Q: Which residue stands out at this site on the Nudix hydrolase domain of Escherichia coli NudC, the NAD-capped RNA hydrolase? The binder is an antibody Fv.

The target is: PQIAPCIIVAIRRDDSILLAQHTRHRNGVHTVLAGFVEVGETLEQAVAREVMEESGIKVKNLRYVTSQPWPFPQSLMTAFMAEYDSGDIVIDPKELLEANWYRYDDLPLLPPPGTVARRLIEDT

The starting design is: VH: EVQLVQSGAEVKKPGASVKVSCKASGYTFKYYTIHWVRQAPGQGLEWIGYIFPGKGMITYARKFQGRVTMTADTSTSTVYMELSSLRSEDTAVYYCARMPAGMLGGFDYWGQGTLVTVSS VL: DVQVTQSPSSLSASVGDRVTITCRSSQSIYFGEADYLFSWYLHKPGKAPQLLIYEASTRASGVPDRFSGSGSGTDFTLTISSLQPEDFATYYCQQITINTITFGQGTKVEIK

Predicted complex (target, then binder):
Amino acid sequence: PQIAPCIIVAIRRDDSILLAQHTRHRNGVHTVLAGFVEVGETLEQAVAREVMEESGIKVKNLRYVTSQPWPFPQSLMTAFMAEYDSGDIVIDPKELLEANWYRYDDLPLLPPPGTVARRLIEDT
Amino acid sequence: EVQLVQSGAEVKKPGASVKVSCKASGYTFKYYTIHWVRQAPGQGLEWIGYIFPGKGMITYARKFQGRVTMTADTSTSTVYMELSSLRSEDTAVYYCARMPAGMLGGFDYWGQGTLVTVSS
Amino acid sequence: DVQVTQSPSSLSASVGDRVTITCRSSQSIYFGEADYLFSWYLHKPGKAPQLLIYEASTRASGVPDRFSGSGSGTDFTLTISSLQPEDFATYYCQQITINTITFGQGTKVEIK
């Protein structure tokens, strides 16, 4: 059976977290960034690539948090925390409708409880 | 405007094969799984399997393992489902449907359906 | 194997009635702590199924607010608060597991 490795990453800056609304989220849900690992990449390289491709920013101080299996496709999500390093948000409109820094005391609609995405957002 | 357009109705004899196409448009093909679901006359919906064109990943429902093959042509954004060794109980309307990869989004868009009739 | 039992198989109702349809899974399916892997569909003869609810309780785009979903674990419910003429159809629940999808057998809602 095939298992696709994936990264999912929460990016913090001061009292805020980078959240995005993907084109697939029609109900206003904002979540952290994620993507599949490509051939030849480490998990850390996949984090850097996906964050740059989707949001235009650079990150530092990656820390592995946990992993989670996920269906359709059969994936192993590897979860990271990262810190903002540099750059301004420039979204890829083919993937994202919106991305911004959201303060932890004023968060938009989030993924359901029990997902690793929700856990990363709530882990201060 | 998201669309999934399927090939036309087919009439087949027992023992033959059928290949149904599903052409996607209006969205980024590689970010969605395509699932096949059928409904025989008087029956409910039955999941056949899925393909994820973005990574070439495929899973078939146990009942169809060994008789179904799914493929994708990314250059035309088209998915195919081929069912072999057809029997009369395979008579059904066959649907393709999409679901966002990595999300619990349900089947938000469906093809129009393809009637496959298996009769002697 | 996970089995999904949908009830009732059919019902008759009048415009304006409150309708409740239930699905019970033979076991809870979890990804992490998430156990709400259910969707609901409406299906009319000659048309493709239409997604109503996903993630147990989230309405799909364009679905009127008279449709609501609830439940977690093994028991899930679709409620139509005030049945409209266009709601007479067959309804299906759907459960997602790690590598399979299972539909309930359907509930036909007919006009009384």

A: Phe72, a target loop residue that both antibody chains pack around. All structures and outcomes here are computed, with no measured affinities behind them. Binder residues carry HC for the heavy chain or LC for the light chain, and unlabelled residues are the target's. Numbering runs sequentially along each chain.

Q: What happens on changing HC tyrosine 31 to arginine?

A: This CDR-H1 tyrosine lies against Glu95 and hydrogen bonds to it. Predicted affinity decreases, so the starting design remains the parent sequence. Arginine forms a salt bridge with Glu95, but HC Thr33 and HC Met99 lose their hold on Phe72, which may outweigh the charge pairing.

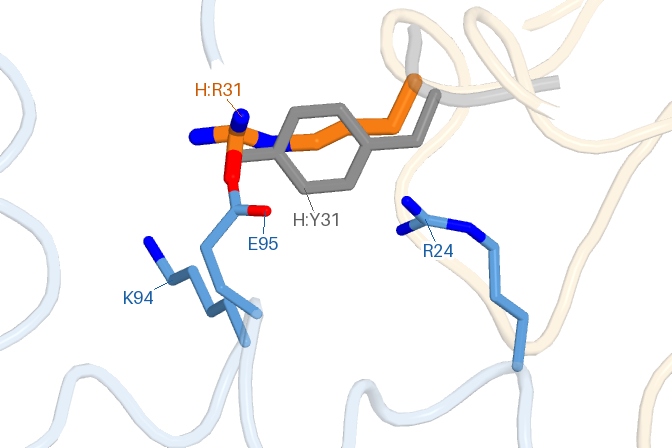
HC tyrosine 31 to arginine, with the old side chain gray, the new one orange, and target Arg24, Lys94 and Glu95 blue. The close-ups each come from a single predicted structure, whose polar contacts are dashed; only those that persist from model to model count as bonds in the text.

Q: How about HC arginine 98 to histidine, methionine 99 to isoleucine, glycine 102 to methionine and methionine 103 to glutamate, all in CDR-H3?

A: HC Arg98 has no steady contact, HC Met99 touches Phe72, the HC Gly102 backbone bonds to Trp70 and Phe72, and HC Met103 meets His22, Arg24 and His25. Predicted binding is essentially unchanged, and the set is dropped. HC His98 bonds to Arg24 and HC Met102 reaches Cys6, Phe36, Trp70 and Met77, while HC Ile99 and HC Glu103 make little contact. Gains and losses may cancel.

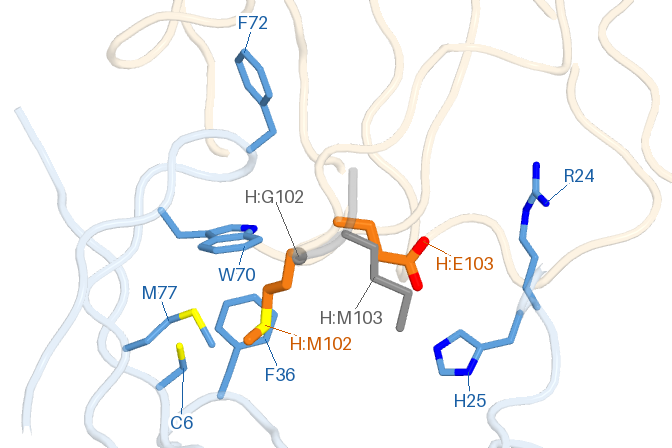
HC glycine 102 to methionine and methionine 103 to glutamate, with target Cys6, Arg24, His25, Phe36 and Trp70.

Q: What about HC lysine 55 to tyrosine, alanine 101 to serine and methionine 103 to phenylalanine, with LC isoleucine 101 to serine?

A: HC Lys55 touches Phe36 and forms a salt bridge with Glu38, HC Ala101 only grazes the target, HC Met103 meets His22, Arg24 and His25, and LC Ile101 touches Phe72. The combination is predicted to be neutral and is not kept. HC Tyr55 contacts Ala4, Pro5, Phe36 and the Val37 backbone, the HC Ser101 backbone bonds to Arg24, and HC Phe103 rests on His25. Losing the Glu38 bridge and some packing around Phe72 may offset these.

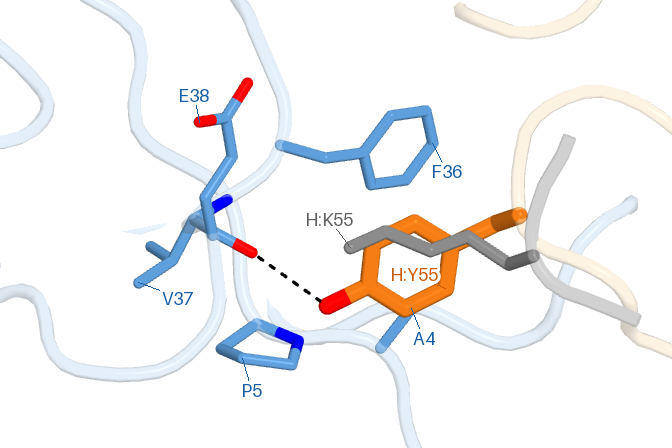
HC lysine 55 to tyrosine, with target Ala4, Pro5, Phe36, Val37 and Glu38.

Q: And HC proline 100 to tyrosine?

A: The proline, in CDR-H3, sits against Arg24. This step ranks about level, so the parent sequence stays. Tyrosine keeps that contact and adds packing and a hydrogen bond with His22, perhaps balanced by LC Tyr54 losing its bond to Asn27.

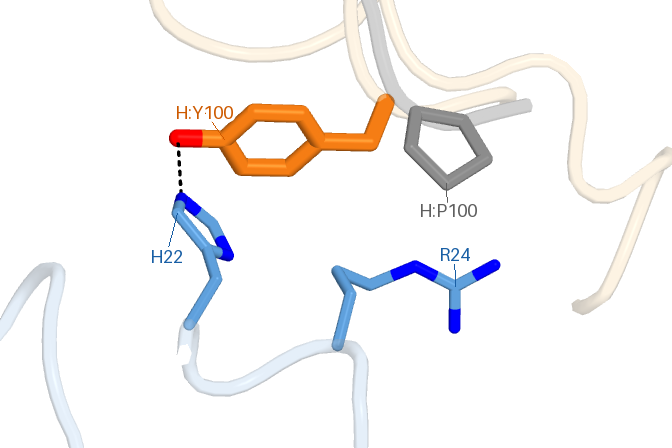
HC proline 100 to tyrosine, with target His22 and Arg24.

Q: What does HC lysine 55 to tyrosine do alone?

A: It replaces the CDR-H2 residue that meets Phe36 and Glu38. The change is expected to reduce affinity and is discarded. Tyrosine now touches only Phe36, so the lost salt bridge is a plausible cost, one that the accompanying changes may mask in the earlier combination.

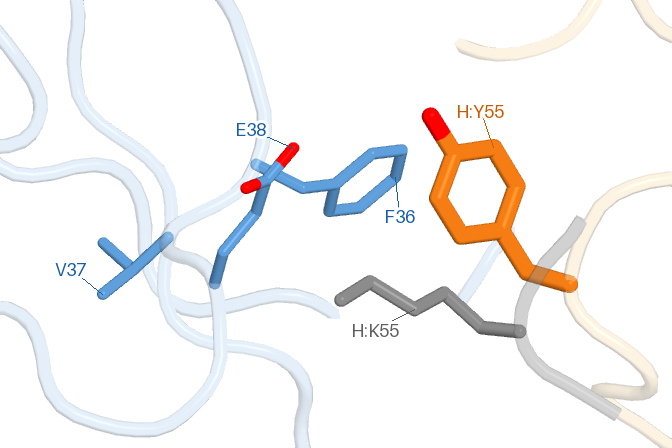
HC lysine 55 to tyrosine, with target Phe36, Val37 and Glu38.

Q: And HC methionine 103 to phenylalanine alone?

A: Methionine lies along His22, Arg24 and His25. Predicted binding is improved, and this becomes the parent sequence. The ring packs only against His25, while HC Tyr50 gains a bond to the Gln74 backbone. A stiffer side chain might help seat the loop in this setting, but the contacts do not clearly explain the gain.

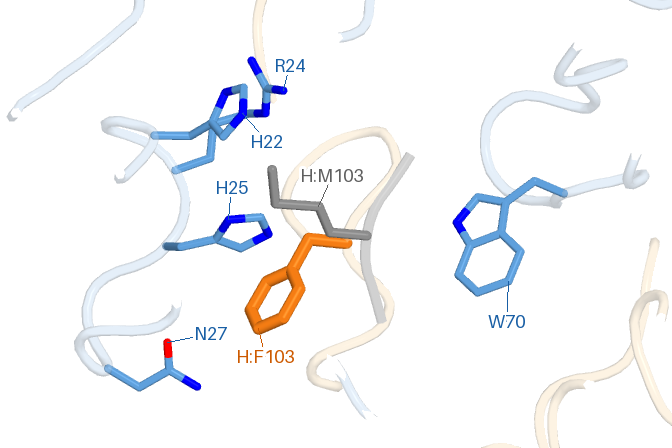
HC methionine 103 to phenylalanine, with target His22, Arg24, His25, Asn27 and Trp70.

Q: What follows from LC leucine 37 to glycine?

A: This CDR-L1 leucine has no steady target contact. Predicted affinity hardly moves, and leucine stays. Glycine makes no steady contact either, so the position probably contributes little in this pose.

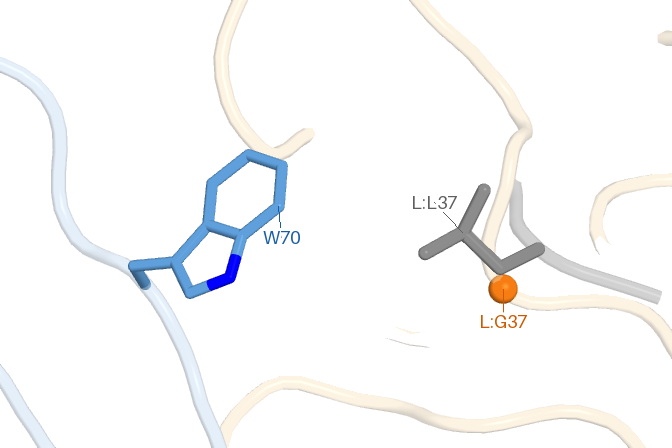
LC leucine 37 to glycine, with target Trp70.

Q: How does HC glycine 102 to leucine fare?

A: Glycine bonds through its backbone to Trp70 and Phe72. The change is predicted to be neutral and is not adopted. Leucine keeps those bonds and reaches a largely nonpolar patch of Cys6, Gly35, Phe36 and Met77. Contacts lost elsewhere, to Ile3, Phe72 and Gln74, may cancel the benefit.

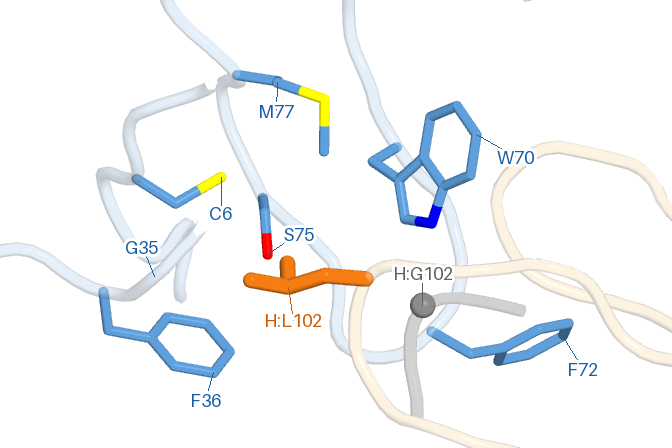
HC glycine 102 to leucine, with target Cys6, Gly35, Phe36, Trp70, Phe72 and Met77.

Q: What about HC phenylalanine 52 to tyrosine?

A: That CDR-H2 ring rests against Phe36 and Pro73. The variant ranks alongside the parent sequence, which stands. Tyrosine has the same partners and its hydroxyl finds no bond to the target, suggesting that the ring does the work.

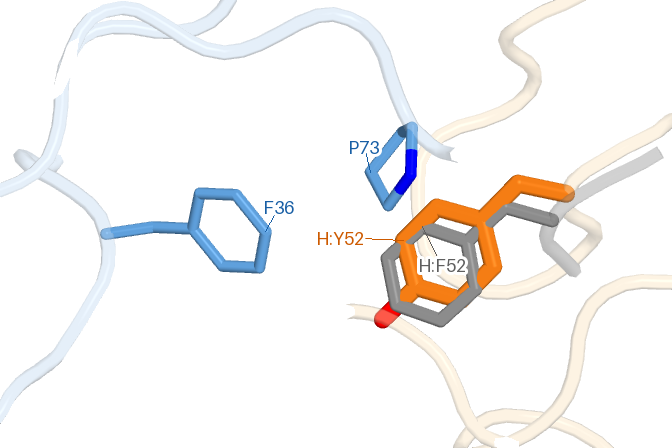
HC phenylalanine 52 to tyrosine, with target Phe36 and Pro73.

Q: And HC alanine 101 to methionine?

A: Alanine, in CDR-H3, only brushes Phe72 and Pro73. Predicted affinity increases slightly, and the change joins the parent sequence. Methionine packs against Arg24 and Phe36, and its backbone bonds to Arg24. Its longer reach probably helps, tempered by the loss of some contacts to Phe72 and Gln74.

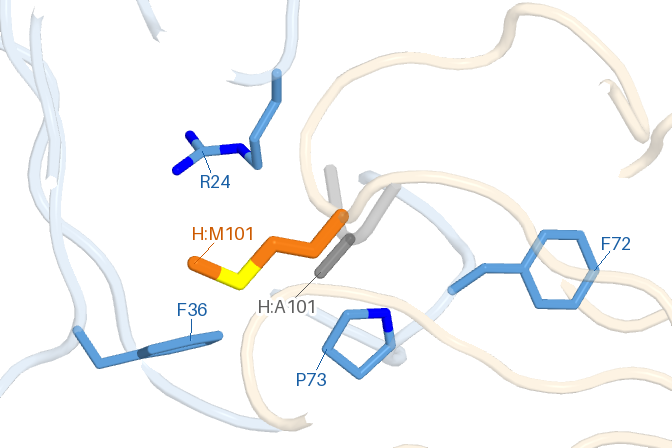
HC alanine 101 to methionine, with target Arg24, Phe36, Phe72 and Pro73.

Q: What comes of LC isoleucine 98 to phenylalanine?

A: In CDR-L3, this isoleucine touches Pro69, Trp70 and Pro71, with a backbone bond to Gln74. Predicted binding is about unchanged, so isoleucine remains. The ring merely skims Pro71, but LC Ile96 picks up Pro71 and HC Thr59 bonds to Gln74, which may compensate.

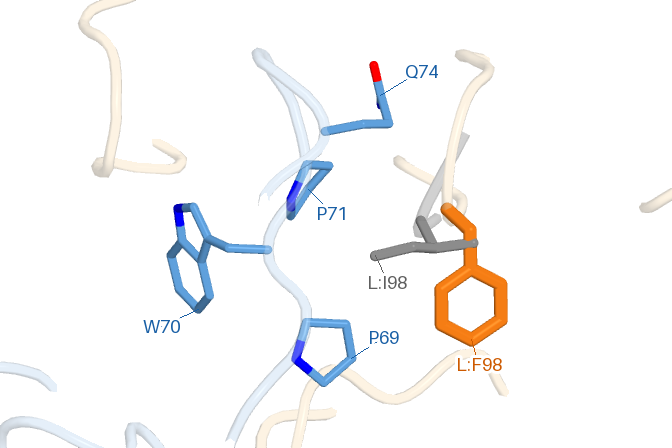
LC isoleucine 98 to phenylalanine, with target Pro69, Trp70, Pro71 and Gln74.

Q: What does HC proline 100 to tyrosine do in this parent sequence?

A: Proline still leans on Arg24. Here the change is predicted to be deleterious and is left out. Tyrosine touches Arg24 without gaining His22, and neighbouring HC Met101 loses its packing and bond with Arg24. The two larger residues may compete in this loop arrangement.

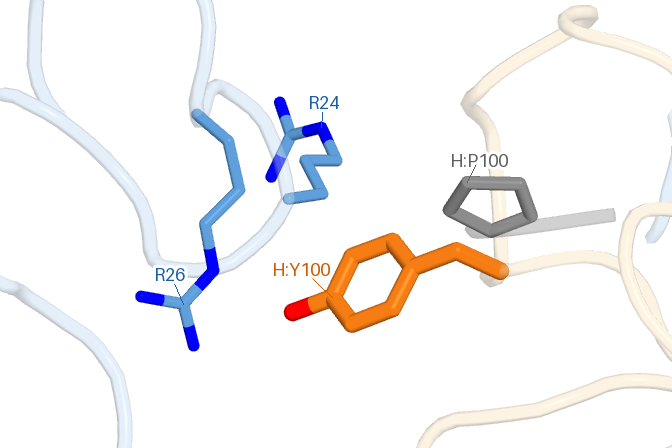
HC proline 100 to tyrosine, with target Arg24 and Arg26.

Q: And reverting HC phenylalanine 103 to methionine?

A: The ring rests on His25. The reversion ranks about the same, and phenylalanine is retained. Methionine also touches His25. The earlier advantage of the ring seems to depend on its surroundings, which now include HC Met101.

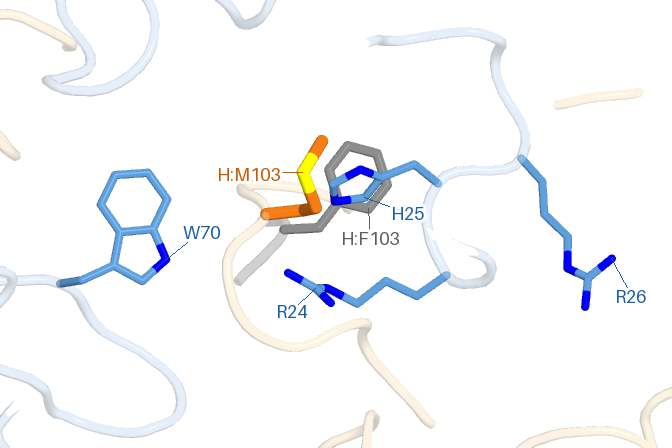
HC phenylalanine 103 to methionine, with target Arg24, His25, Arg26 and Trp70.

Q: How about LC isoleucine 101 to threonine?

A: This CDR-L3 isoleucine belongs to the cluster around Phe72. The step is predicted to be neutral and is not carried forward. Threonine makes only glancing contact there, and LC Phe31 loses contacts too, but new bonds from HC Ile58 and HC Thr59 to Gln74 may make up the difference.

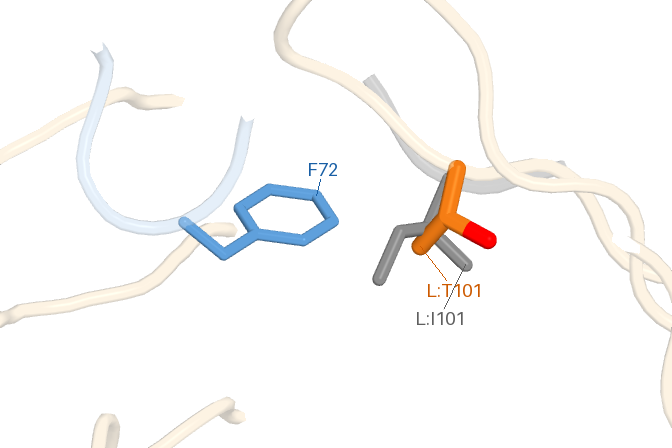
LC isoleucine 101 to threonine, with target Phe72.

Q: What happens with HC tyrosine 31 to arginine, proline 100 to tyrosine, phenylalanine 103 to methionine and leucine 104 to proline?

A: In that order, the old residues touch Glu95, Arg24, His25, and Trp70 with Pro71. Predicted binding is greatly reduced, and the parent sequence stands. HC Arg31 forms salt bridges with Glu54 and Glu95, HC Tyr100 meets His22 and Arg24, HC Met103 moves to Met77, and HC Pro104 keeps Trp70 and Pro71. CDR-H2 loses contacts to Ile3, Ala4 and Gln74, though that hardly explains so large a drop, and no single change can be blamed.

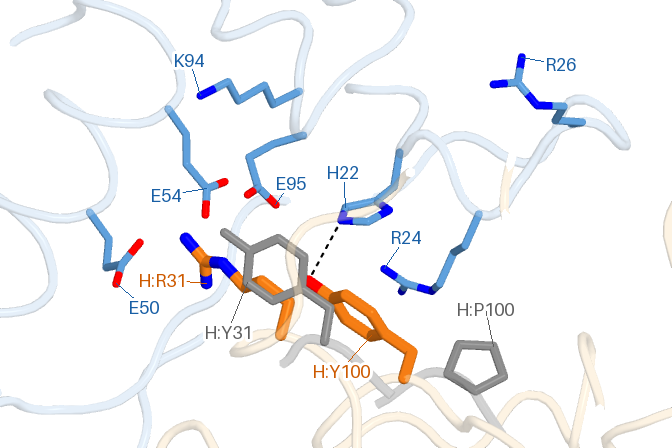
HC tyrosine 31 to arginine and proline 100 to tyrosine, with target His22, Arg24, Glu54 and Glu95.

Q: And with HC tyrosine 31 to arginine, proline 100 to tyrosine, glycine 102 to leucine and leucine 104 to proline?

A: HC Gly102 now only grazes Trp70 and Phe72, and the others start with the contacts just described. This set is expected to enhance affinity and becomes the parent sequence. The pose shifts, with HC Leu102 against Cys6, Ala34, Gly35, Phe36 and Met77, and HC Phe103 gaining Ile8, Ala34 and Trp70. HC Arg31 pairs with Glu95, HC Tyr100 bonds to His22, and HC Pro104 lies on Trp70 and Pro71.

This design differs from the preceding variant only in having HC Leu102 and HC Phe103 in place of glycine and methionine. The pair plausibly anchors the altered loop on the target's nonpolar strands, although their separate shares are unresolved.

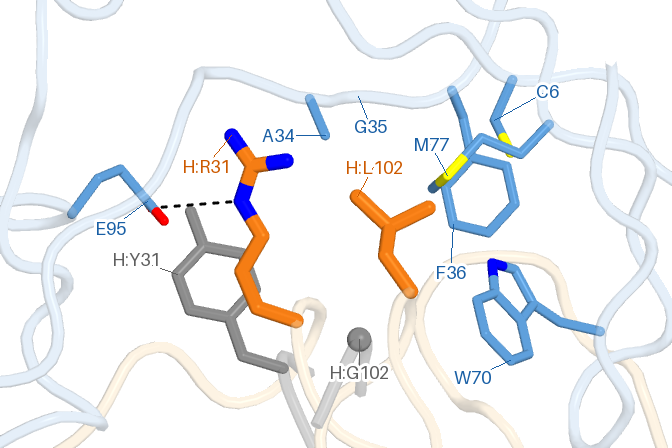
HC glycine 102 to leucine and tyrosine 31 to arginine, with target Cys6, Ala34, Phe36, Met77 and Glu95.

Q: What about HC methionine 57 to valine?

A: This CDR-H2 methionine spans Ala4, Pro73 and Gln74. The variant ranks lower and is set aside. Valine retains only Pro73, probably because its short, branched side chain cannot reach across the patch.

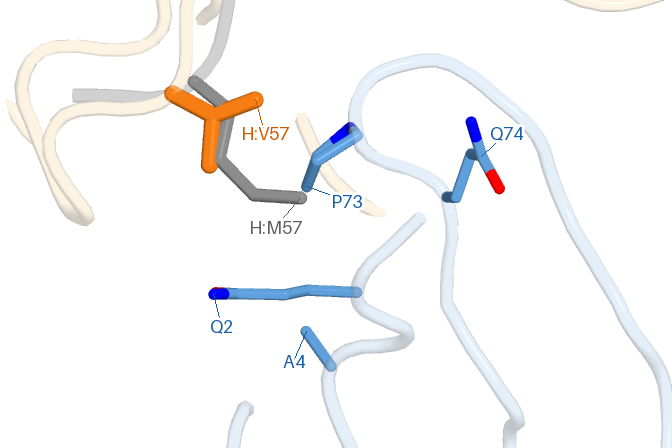
HC methionine 57 to valine, with target Gln2, Ala4, Pro73 and Gln74.

Q: How does LC leucine 37 to valine fare?

A: In the current pose, leucine touches Trp70 and Pro71. Predicted affinity holds about steady, and leucine is kept. Valine scarcely reaches Trp70, but LC Tyr36 gains contact with that ring and may cover for it.

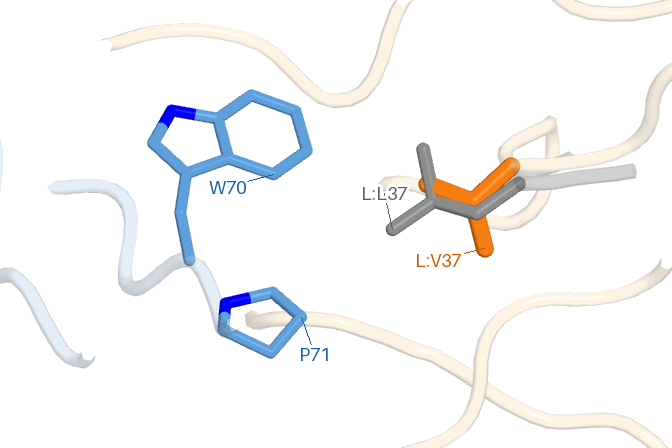
LC leucine 37 to valine, with target Trp70 and Pro71.

Q: And LC phenylalanine 31 to serine?

A: This CDR-L1 residue lies against Pro69 and Pro71, and its backbone bonds to Gln68. Predicted affinity decreases, so phenylalanine stays. Serine has no steady target contact. Aromatic rings pack well against prolines, and losing that surface probably releases the backbone bond too.

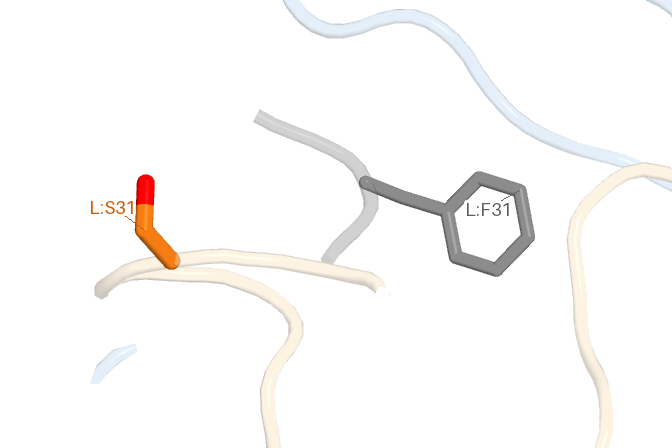
LC phenylalanine 31 to serine, with the old binder laid onto the new pose and no target residue close enough to be drawn.

Q: Which design comes out best overall?

A: The best by prediction is: VH: EVQLVQSGAEVKKPGASVKVSCKASGYTFKRYTIHWVRQAPGQGLEWIGYIFPGKGMITYARKFQGRVTMTADTSTSTVYMELSSLRSEDTAVYYCARMYMLFPGGFDYWGQGTLVTVSS VL: DVQVTQSPSSLSASVGDRVTITCRSSQSIYFGEADYLFSWYLHKPGKAPQLLIYEASTRASGVPDRFSGSGSGTDFTLTISSLQPEDFATYYCQQITINTITFGQGTKVEIK

It ranks far higher than the start, with a confidently modelled interface. It carries HC tyrosine 31 to arginine, proline 100 to tyrosine, alanine 101 to methionine, glycine 102 to leucine, methionine 103 to phenylalanine and leucine 104 to proline. The light chain is unchanged.

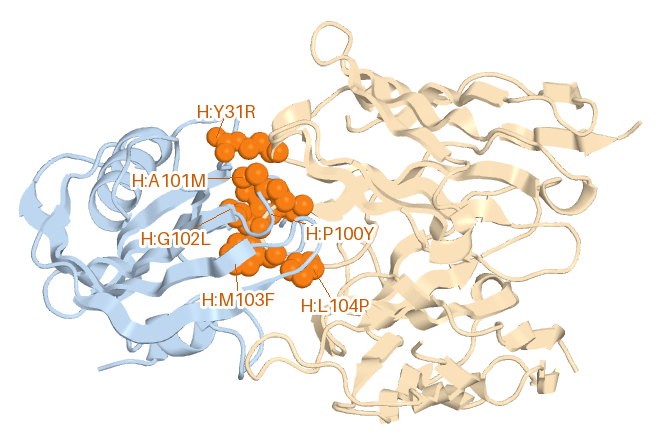
The whole final complex, with the target pale blue, the binder pale orange and the side chains that differ from the start as orange spheres.

Q: What does this target want from a binder?

A: The predictions favor a hydrophobic CDR-H3 set against the target's strands: HC Met101 on Phe36, HC Leu102 on the patch around Cys6 and Met77, and an aromatic HC Phe103 against Ile8, Ala34, Trp70 and Met77. HC Arg31 at Glu95, HC Tyr100 at His22 and Arg24, and HC Pro104 at Trp70 and Pro71 are favored only as a group, alongside HC Leu102 and HC Phe103.

Around that core, Phe72 stays enclosed by HC His35, HC Trp47, HC Tyr50, LC Ile96 and LC Ile101. The predictions also favor a long nonpolar side chain at HC 57, lysine over tyrosine at HC 55, and an aromatic ring at LC 31 for the target's prolines. HC 52 accepts phenylalanine or tyrosine, and LC 37, LC 98 and LC 101 tolerate the substitutions tried.

They argue against shortening HC Met57, removing the LC Phe31 ring, or installing the arginine, tyrosine and proline group with glycine at HC 102 and methionine at HC 103. An added salt bridge or hydrogen bond does not by itself ensure higher predicted affinity here, so each CDR-H3 change is best judged together with its neighbours.